Tuning a nanobody against an ANTAR domain protein

The target is an ANTAR domain-containing protein from Amycolatopsis, or possibly one domain of it. The site is mostly helical, with a hydrophobic patch bordered by acidic side chains on one hand and arginines on the other.

Target sequence: MSETTLSPAASSGSPDPTDDVVAMRDRLRFYRSRAEQLQYALDHRLPIEQAKGILAERYQIDIDAAFELLRSFCRNNNMKIHDVARTLVVQPSEGDRRISC

Starting nanobody: QVQLQESGGGLVQAGGSLRLSCAASGTTYNEDLMGWYRQAPGKERELVASITEGGNTNYADSVKGRFTISRDNAKNTVYLQMNSLKPEDTAVYYCAVALIVPSPGVGFVDYWGQGTQVTVSS

Folding the sequences together gives this model.
Amino acid sequence: MSETTLSPAASSGSPDPTDDVVAMRDRLRFYRSRAEQLQYALDHRLPIEQAKGILAERYQIDIDAAFELLRSFCRNNNMKIHDVARTLVVQPSEGDRRISC
Amino acid sequence: QVQLQESGGGLVQAGGSLRLSCAASGTTYNEDLMGWYRQAPGKERELVASITEGGNTNYADSVKGRFTISRDNAKNTVYLQMNSLKPEDTAVYYCAVALIVPSPGVGFVDYWGQGTQVTVSS
Repeated sequence: MSETTLSPAASSGSPDPTDDVVAMRDRLRFYRSRAEQLQYALDHRLPIEQAKGILAERYQIDIDAAFELLRSFCRNNNMKIHDVARTLVVQPSEGDRRISC
Repeated sequence: QVQLQESGGGLVQAGGSLRLSCAASGTTYNEDLMGWYRQAPGKERELVASITEGGNTNYADSVKGRFTISRDNAKNTVYLQMNSLKPEDTAVYYCAVALIVPSPGVGFVDYWGQGTQVTVSS
């Protein structure tokens, strides 16, 4: 006979502020995860686009020709394109042998 | 490593034509950019035309419609057909090959020919 535990639910009509905080934290966690996923995808593509720009500017060719050079190099040397692109972006002038006699 | 052998230069009247050739030997990888640059007296070397192994071409604005670059991948040879020549085309023309190389780290190597004189008289 303990249904008195139905405590008169005193004013359970008021929202529990702790539930609001939990919902807000879950929403922030969701958006942080989405932002991290988007950032990862951008980081994978950004070096490739930058490497294409470096090649295009160095050799005065369009972006499609630059991409052809990069893809073919990667294929023929069994290298991953994002690794090659990252290398070119980090040290474009130091790995540069612009003129050999 | 890479050796470039140019031919086809000379003296020609304005409005005339010349065909330059450049054979590359010694390359062990085939993802190169071949092209032609020129340098007139007192001026900096400038790109004339370039072509990838896949056939993508680029031209300087000053030669578009008059010059045509082509290559024979089996012979590793690049050609420049120069039509409607003008006195301002007078320069030393250099064949060039650009390679992306894998070591140490990814880099670029540019090879140059000795140059061939093109003189366009009016």

Every structure and binding outcome here comes from computation, and none has been measured. Residues are numbered sequentially along each chain, not by an antibody scheme. All replacements are in the nanobody, whose binding loops are CDR1, CDR2 and CDR3. Each mutant is built on and compared with the template, the best design so far.

Do serine in place of Asn56 and glutamate in place of Asp110 make a better, worse or equivalent binder? Prediction: a worse binder. In CDR2, Asn56 hydrogen-bonds to the target's Glu68, while Asp110 in CDR3 forms a salt bridge with the target's Arg58. Serine may fall short and glutamate may overreach, but their effects cannot be separated.

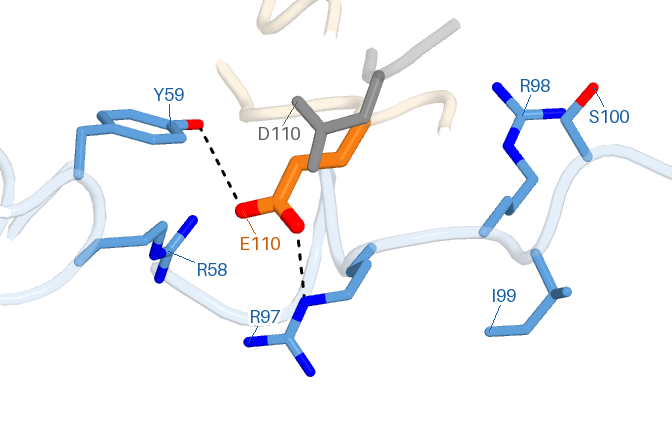
Glutamate in place of Asp110, with the old side chain gray, the new one orange and target residues, including Arg58 and Tyr59, blue. Throughout, dashed lines are the polar contacts of just the one model drawn; the discussion ignores those that don't recur across predictions.

Do phenylalanine in place of Gly54 and glutamate in place of Asn56 compromise recognition of the target? Prediction: yes, recognition is compromised. Both CDR2 positions lie by the target's Glu68, so a new negative charge could be repelled. The mutant has no reliable modelled pose to confirm this.

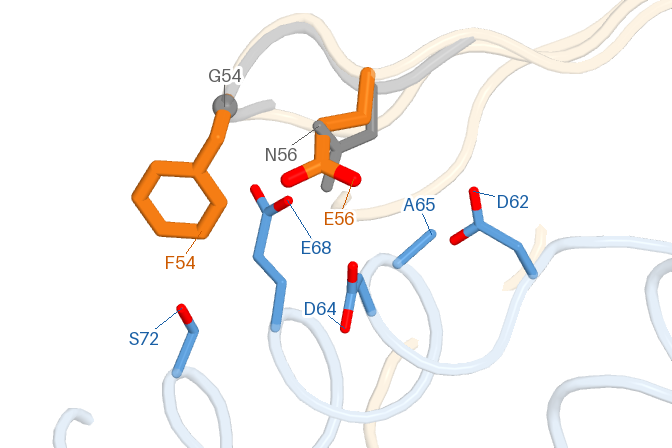
Phenylalanine in place of Gly54 and glutamate in place of Asn56, overlaid on the template's pose near target Ala65 and Glu68.

How does asparagine in place of Phe108 rate as a change to binding? Prediction: harmful, most likely. This CDR3 ring rests against the target's Leu55, Arg58, Tyr59 and Leu88. A small polar amide is probably a poor match for that largely greasy surface.

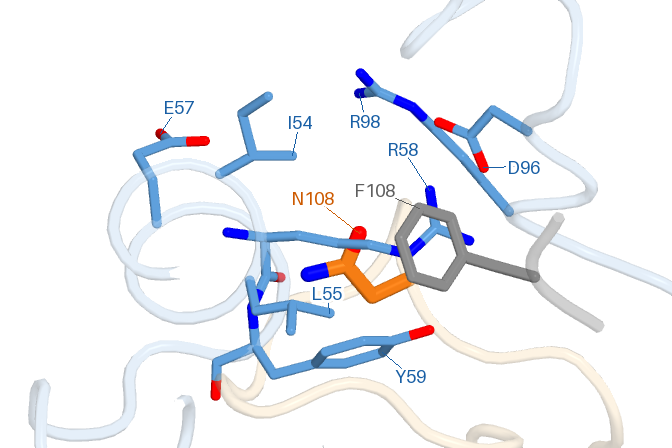
Asparagine in place of Phe108, overlaid on the template's pose near target Leu55, Arg58 and Tyr59.

With asparagine in place of Leu33 and glycine in place of Tyr111, is the binder better, worse or equivalent? Prediction: worse. Leu33 in CDR1 nestles against the target's Tyr59, Ile61 and Leu69, hydrophobic company that probably suits asparagine badly. Tyr111 has no lasting target contact, though glycine there could loosen CDR3.

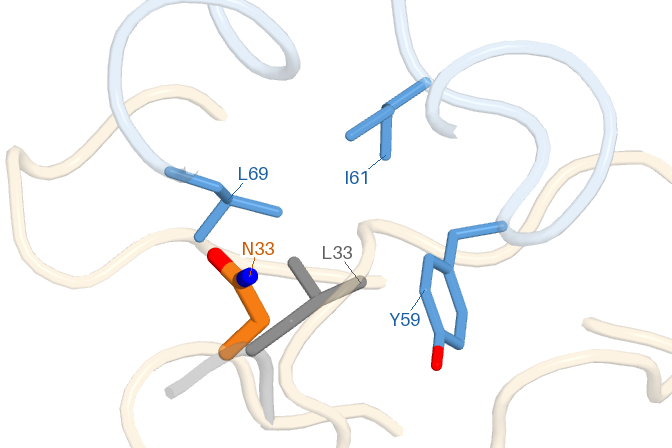
Asparagine in place of Leu33, overlaid on the template's pose near target Tyr59, Ile61 and Leu69.

Does recognition suffer with arginine in place of Tyr29 and glutamate in place of Leu33? Prediction: yes, it suffers. Tyr29 in CDR1 has no steady partner in the template. Burying a charge at position 33 seems the likelier problem, although the arginine may contribute.

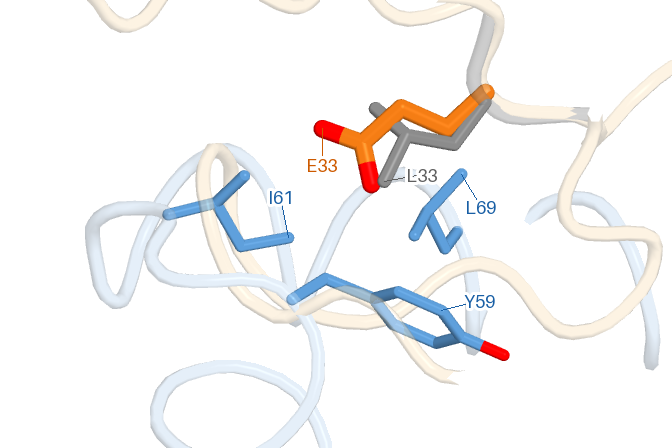
Glutamate in place of Leu33, overlaid on the template's pose near target Tyr59, Ile61 and Leu69.

How do tryptophan in place of Ser50 and leucine in place of Asn58 rate? Prediction: most likely harmful. In CDR2, Ser50 just grazes the target's Ile61, and Asn58 hydrogen-bonds to the target's backbone at Asp62. A leucine side chain cannot make that bond, and tryptophan may be too bulky.

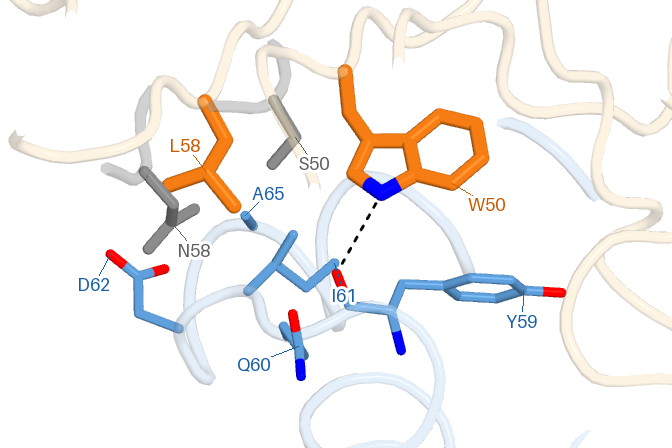
Tryptophan in place of Ser50 and leucine in place of Asn58, near target Ile61 and Asp62.

Do aspartate in place of Asn58 and threonine in place of Ala98 give a better, worse or equivalent binder? Prediction: a worse binder. Aspartate would bring a like charge near the target's Asp62. In CDR3, threonine may crowd the spot where Ala98 meets the target's Tyr59.

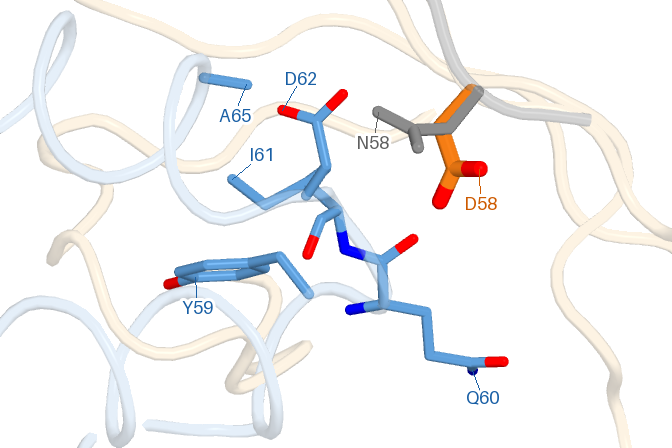
Aspartate in place of Asn58, overlaid on the template's pose near target Ile61 and Asp62.

Do leucine in place of Ile100 and tyrosine in place of Val109 compromise recognition? Prediction: no, it is about the same. Ile100 in CDR3 touches the target's Leu55, Leu69 and Phe73, and leucine keeps only the last. Tyrosine gives up valine's contact with the target's Arg97. The nanobody's Pro102 now reaches the target's Met79, perhaps compensating. The template stays as it is.

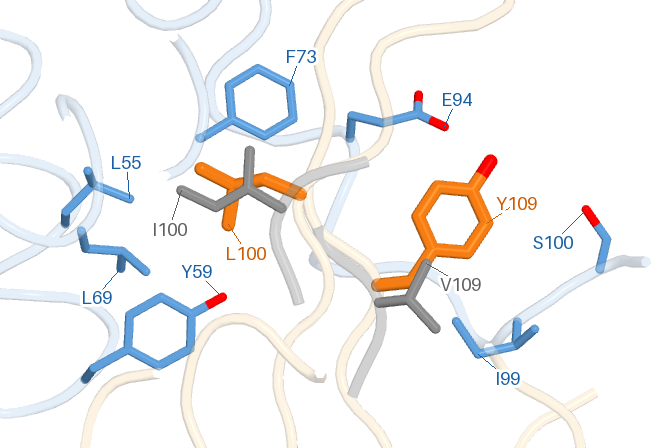
Leucine in place of Ile100 and tyrosine in place of Val109, with target Leu55, Leu69 and Phe73.

How do isoleucine in place of Leu33 and glutamine in place of Asn56 rate? Prediction: harmful, most likely. Both preserve the chemistry, yet no dependable pose emerges. Shape may matter, whether in the branching beside the target's Ile61 or the reach toward its Glu68.

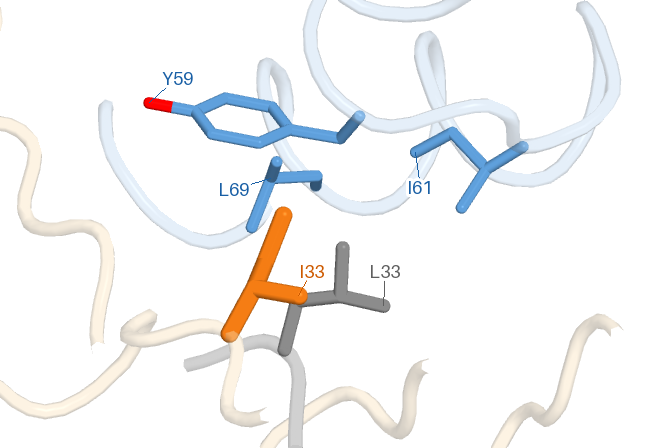
Isoleucine in place of Leu33, near target Tyr59, Ile61 and Leu69.

With aspartate in place of Glu31 and leucine in place of Ile100, is the binder better, worse or equivalent? Prediction: equivalent. Glu31 in CDR1 has no stable contact, whereas aspartate settles against the target's Ser72 and Phe73. Leucine again loses the target's Leu55 and Leu69. Gain and loss may cancel, and the starting design remains the template.

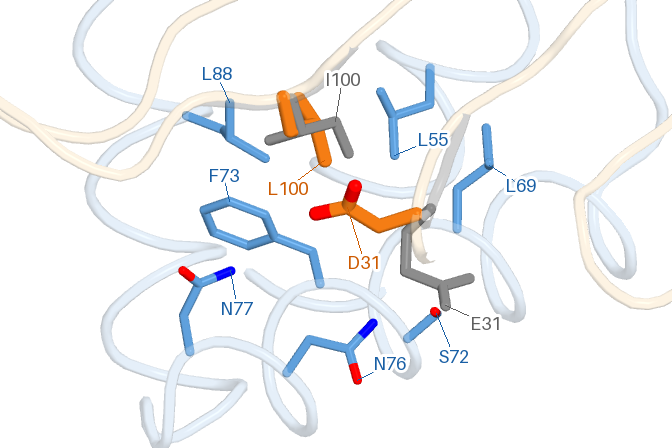
Aspartate in place of Glu31 and leucine in place of Ile100, near target Leu69, Ser72 and Phe73.

Do aspartate in place of Glu31 and arginine in place of Asn56 compromise recognition? Prediction: no, recognition improves. Asp31 again meets the target's Ser72 and Phe73. Arg56 lies along the target's Asp64 and Ala65, and trades the hydrogen bond with its Glu68 for a salt bridge. A positive charge plausibly suits this acidic stretch, though neither replacement is tested alone. Both enter the template.

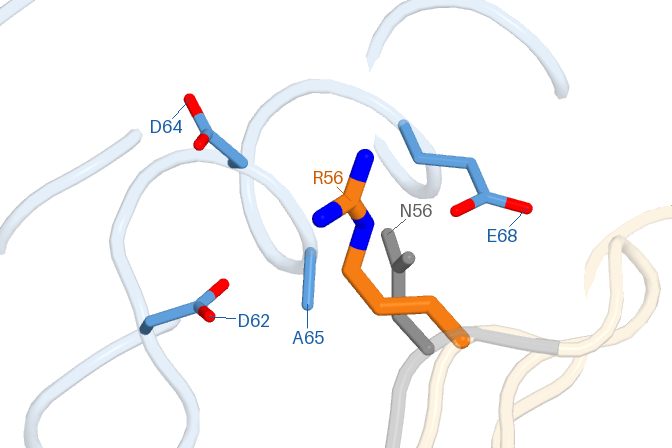
Arginine in place of Asn56, near target Asp62, Asp64, Ala65 and Glu68.

How does leucine in place of Gly107 rate? Prediction: very harmful, most likely. This CDR3 glycine only brushes the target's Leu88. Leucine reaches the target's Glu94, but the nanobody's Asn58, Ile100 and Phe108 lose contacts with target Gln60, Leu55 and Ile54, respectively. The loop may need glycine's flexibility to sit well.

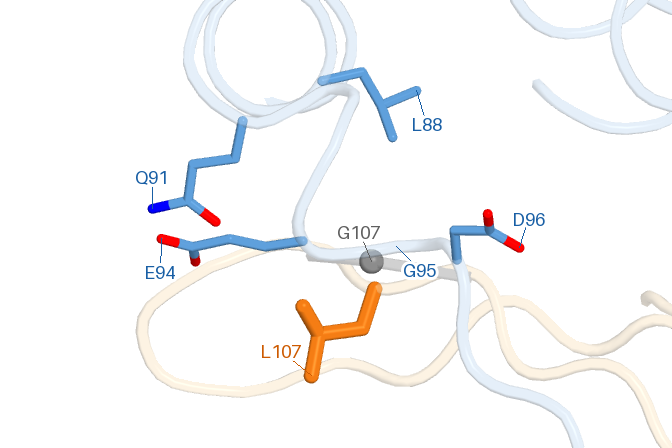
Leucine in place of Gly107, near target Leu88 and Glu94.

Does threonine in place of Ser50 make a better, worse or equivalent binder? Prediction: a far worse binder. Serine's faint contact with the target's Ile61 does not explain so large an effect. There may simply be no room for another methyl group.

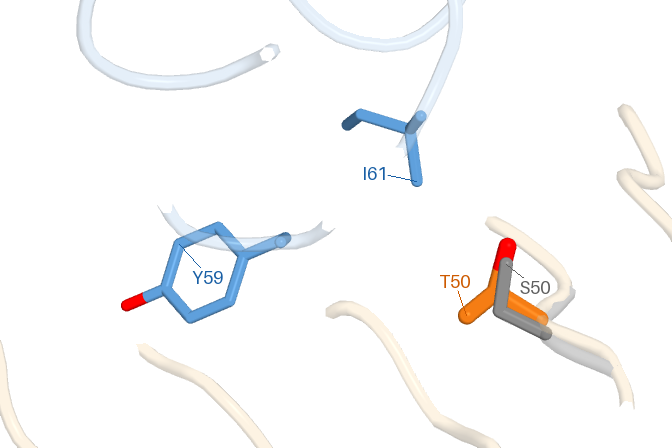
Threonine in place of Ser50, near target Tyr59 and Ile61.

Is recognition compromised by glutamate in place of Arg56 and leucine in place of Ile100? Prediction: yes, severely. Leucine is tolerated in earlier mutants, so suspicion falls on the charge reversal, which removes the salt bridge to the target's Glu68 and would set an acid among acids.

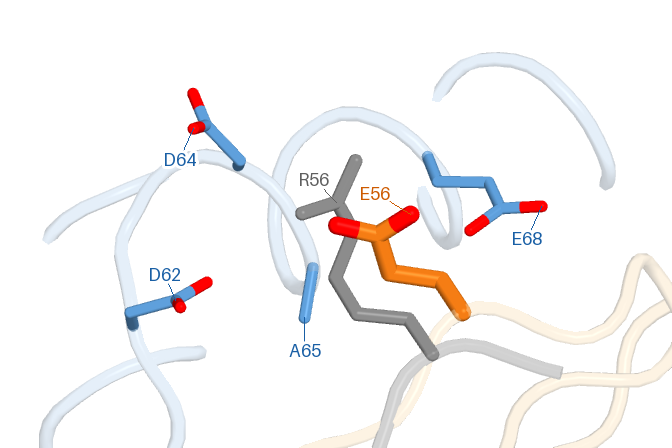
Glutamate in place of Arg56, near target Asp62, Asp64 and Glu68.

How do lysine in place of Gly54 and alanine in place of Phe108 rate? Prediction: most likely very harmful. Alanine is probably too small to cover the target's Ile54, Leu55 and Leu88 as the ring does. Lysine might also disturb the hydrogen bond from the nanobody's Gly54 backbone to the target's Glu68.

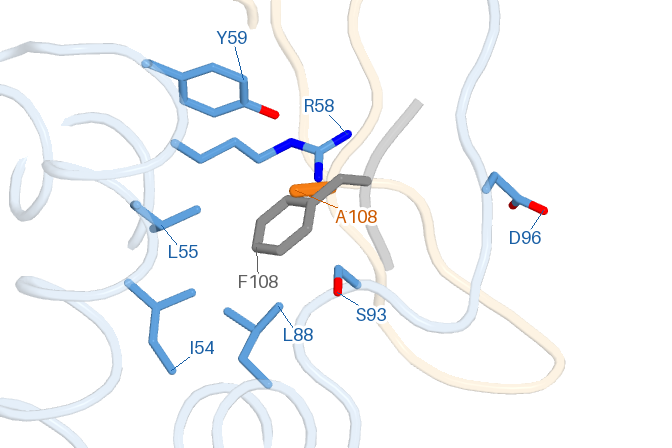
Alanine in place of Phe108, near target Ile54, Leu55, Arg58 and Leu88.

With alanine in place of Asp110, is the binder better, worse or equivalent? Prediction: far worse. Alanine can form neither the salt bridge to the target's Arg58 nor the hydrogen bond to its Tyr59. As this is the only replacement, the aspartate looks like an anchor.

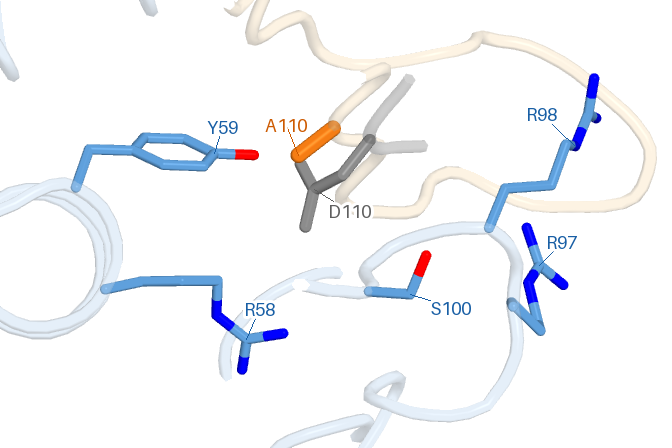
Alanine in place of Asp110, near target Arg58 and Tyr59.

Do asparagine in place of Asp32 and phenylalanine in place of Gly54 compromise recognition? Prediction: no, it improves. Phe54 keeps the backbone hydrogen bond to the target's Glu68 and adds packing against that residue. Position 32 in CDR1 skims the target's Leu69 as before, though shedding a negative charge may help. Elsewhere, the nanobody's Glu53 gains a hydrogen bond to target Ser72, and its Ile100 reaches target Leu70. The credit cannot be divided, and both replacements join the template.

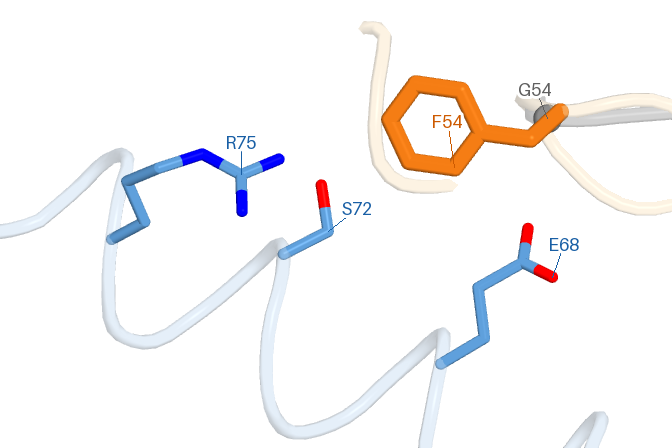
Phenylalanine in place of Gly54, near target Glu68, Ser72 and Arg75.

How does methionine in place of Phe108 rate? Prediction: beneficial, most likely. Methionine holds on to the target's Leu55 and Arg58 but lets go of its Ile54 and Leu88, while the nanobody's Val106 gains the target's Met79. The contacts alone do not explain the gain, but a flexible hydrophobic chain may let CDR3 settle better. This mutant becomes the template.

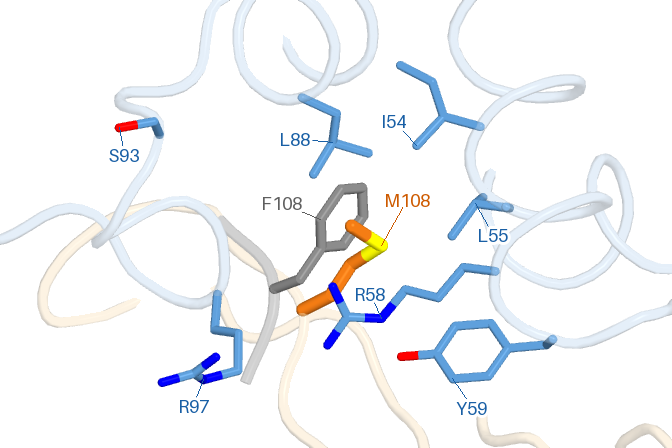
Methionine in place of Phe108, near target Leu55, Arg58 and Leu88.

Do isoleucine in place of Glu53 and tyrosine in place of Pro104 make a better, worse or equivalent binder? Prediction: a far worse binder. Glu53 in CDR2 sits close to the like charge of the target's Glu68, but it also hydrogen-bonds to the target's Ser72, which an isoleucine side chain cannot do. Pro104 has no persistent target contact, yet may shape CDR3. Either loss could be responsible.

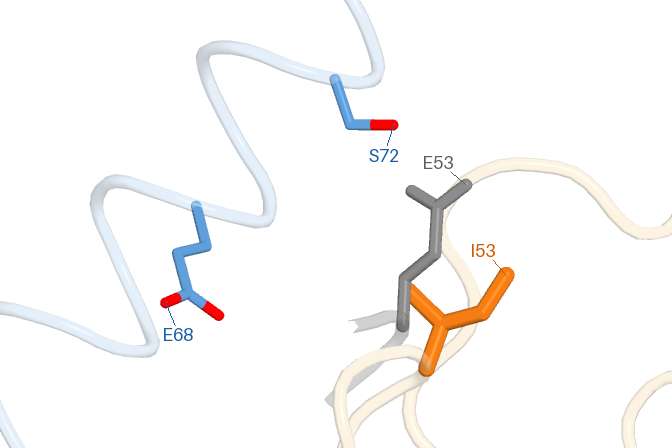
Isoleucine in place of Glu53, near target Glu68 and Ser72.

The best design overall carries Asp31, Asn32, Phe54, Arg56 and Met108. It is predicted to be a far better binder than the start, with moderate confidence in the modelled interface.

Final nanobody: QVQLQESGGGLVQAGGSLRLSCAASGTTYNDNLMGWYRQAPGKERELVASITEFGRTNYADSVKGRFTISRDNAKNTVYLQMNSLKPEDTAVYYCAVALIVPSPGVGMVDYWGQGTQVTVSS

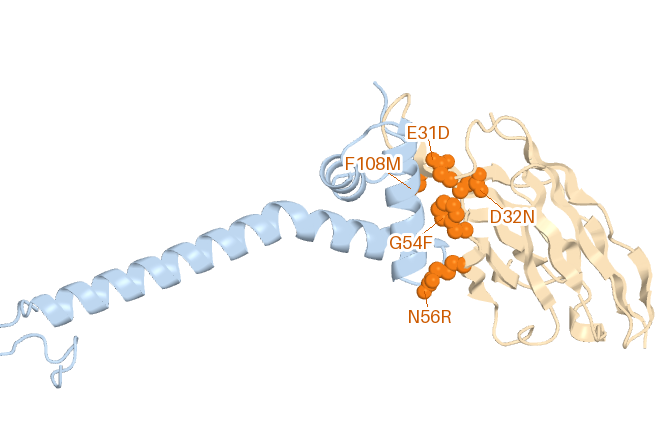
The final complex, with the target pale blue, the nanobody pale orange and the side chains that differ from the start as orange spheres.

For this target, the predictions favor a hydrophobic center with well-matched charges around it. The nanobody's Leu33 covers target Tyr59 and Ile61, while its Ile100, Pro102 and Val106 gather around target Phe73. Position 108 prefers a sizeable hydrophobic side chain, with methionine the best of those tried. Position 110 favors aspartate, facing target Arg58 and Tyr59. Position 56 appears to favor arginine, which in the final model forms its salt bridges with target Asp62 and Asp64. The nanobody's Asp31, Asn32 and Phe54 are supported only as members of paired replacements.

The predictions argue against enlarging the nanobody's Ser50 or Gly107, putting a small or polar residue at 108, or removing the acid at 110. Less directly, they discourage polar residues at 33, acids at 56 or 58, and giving up the hydrogen bonds of Glu53 and Asn58.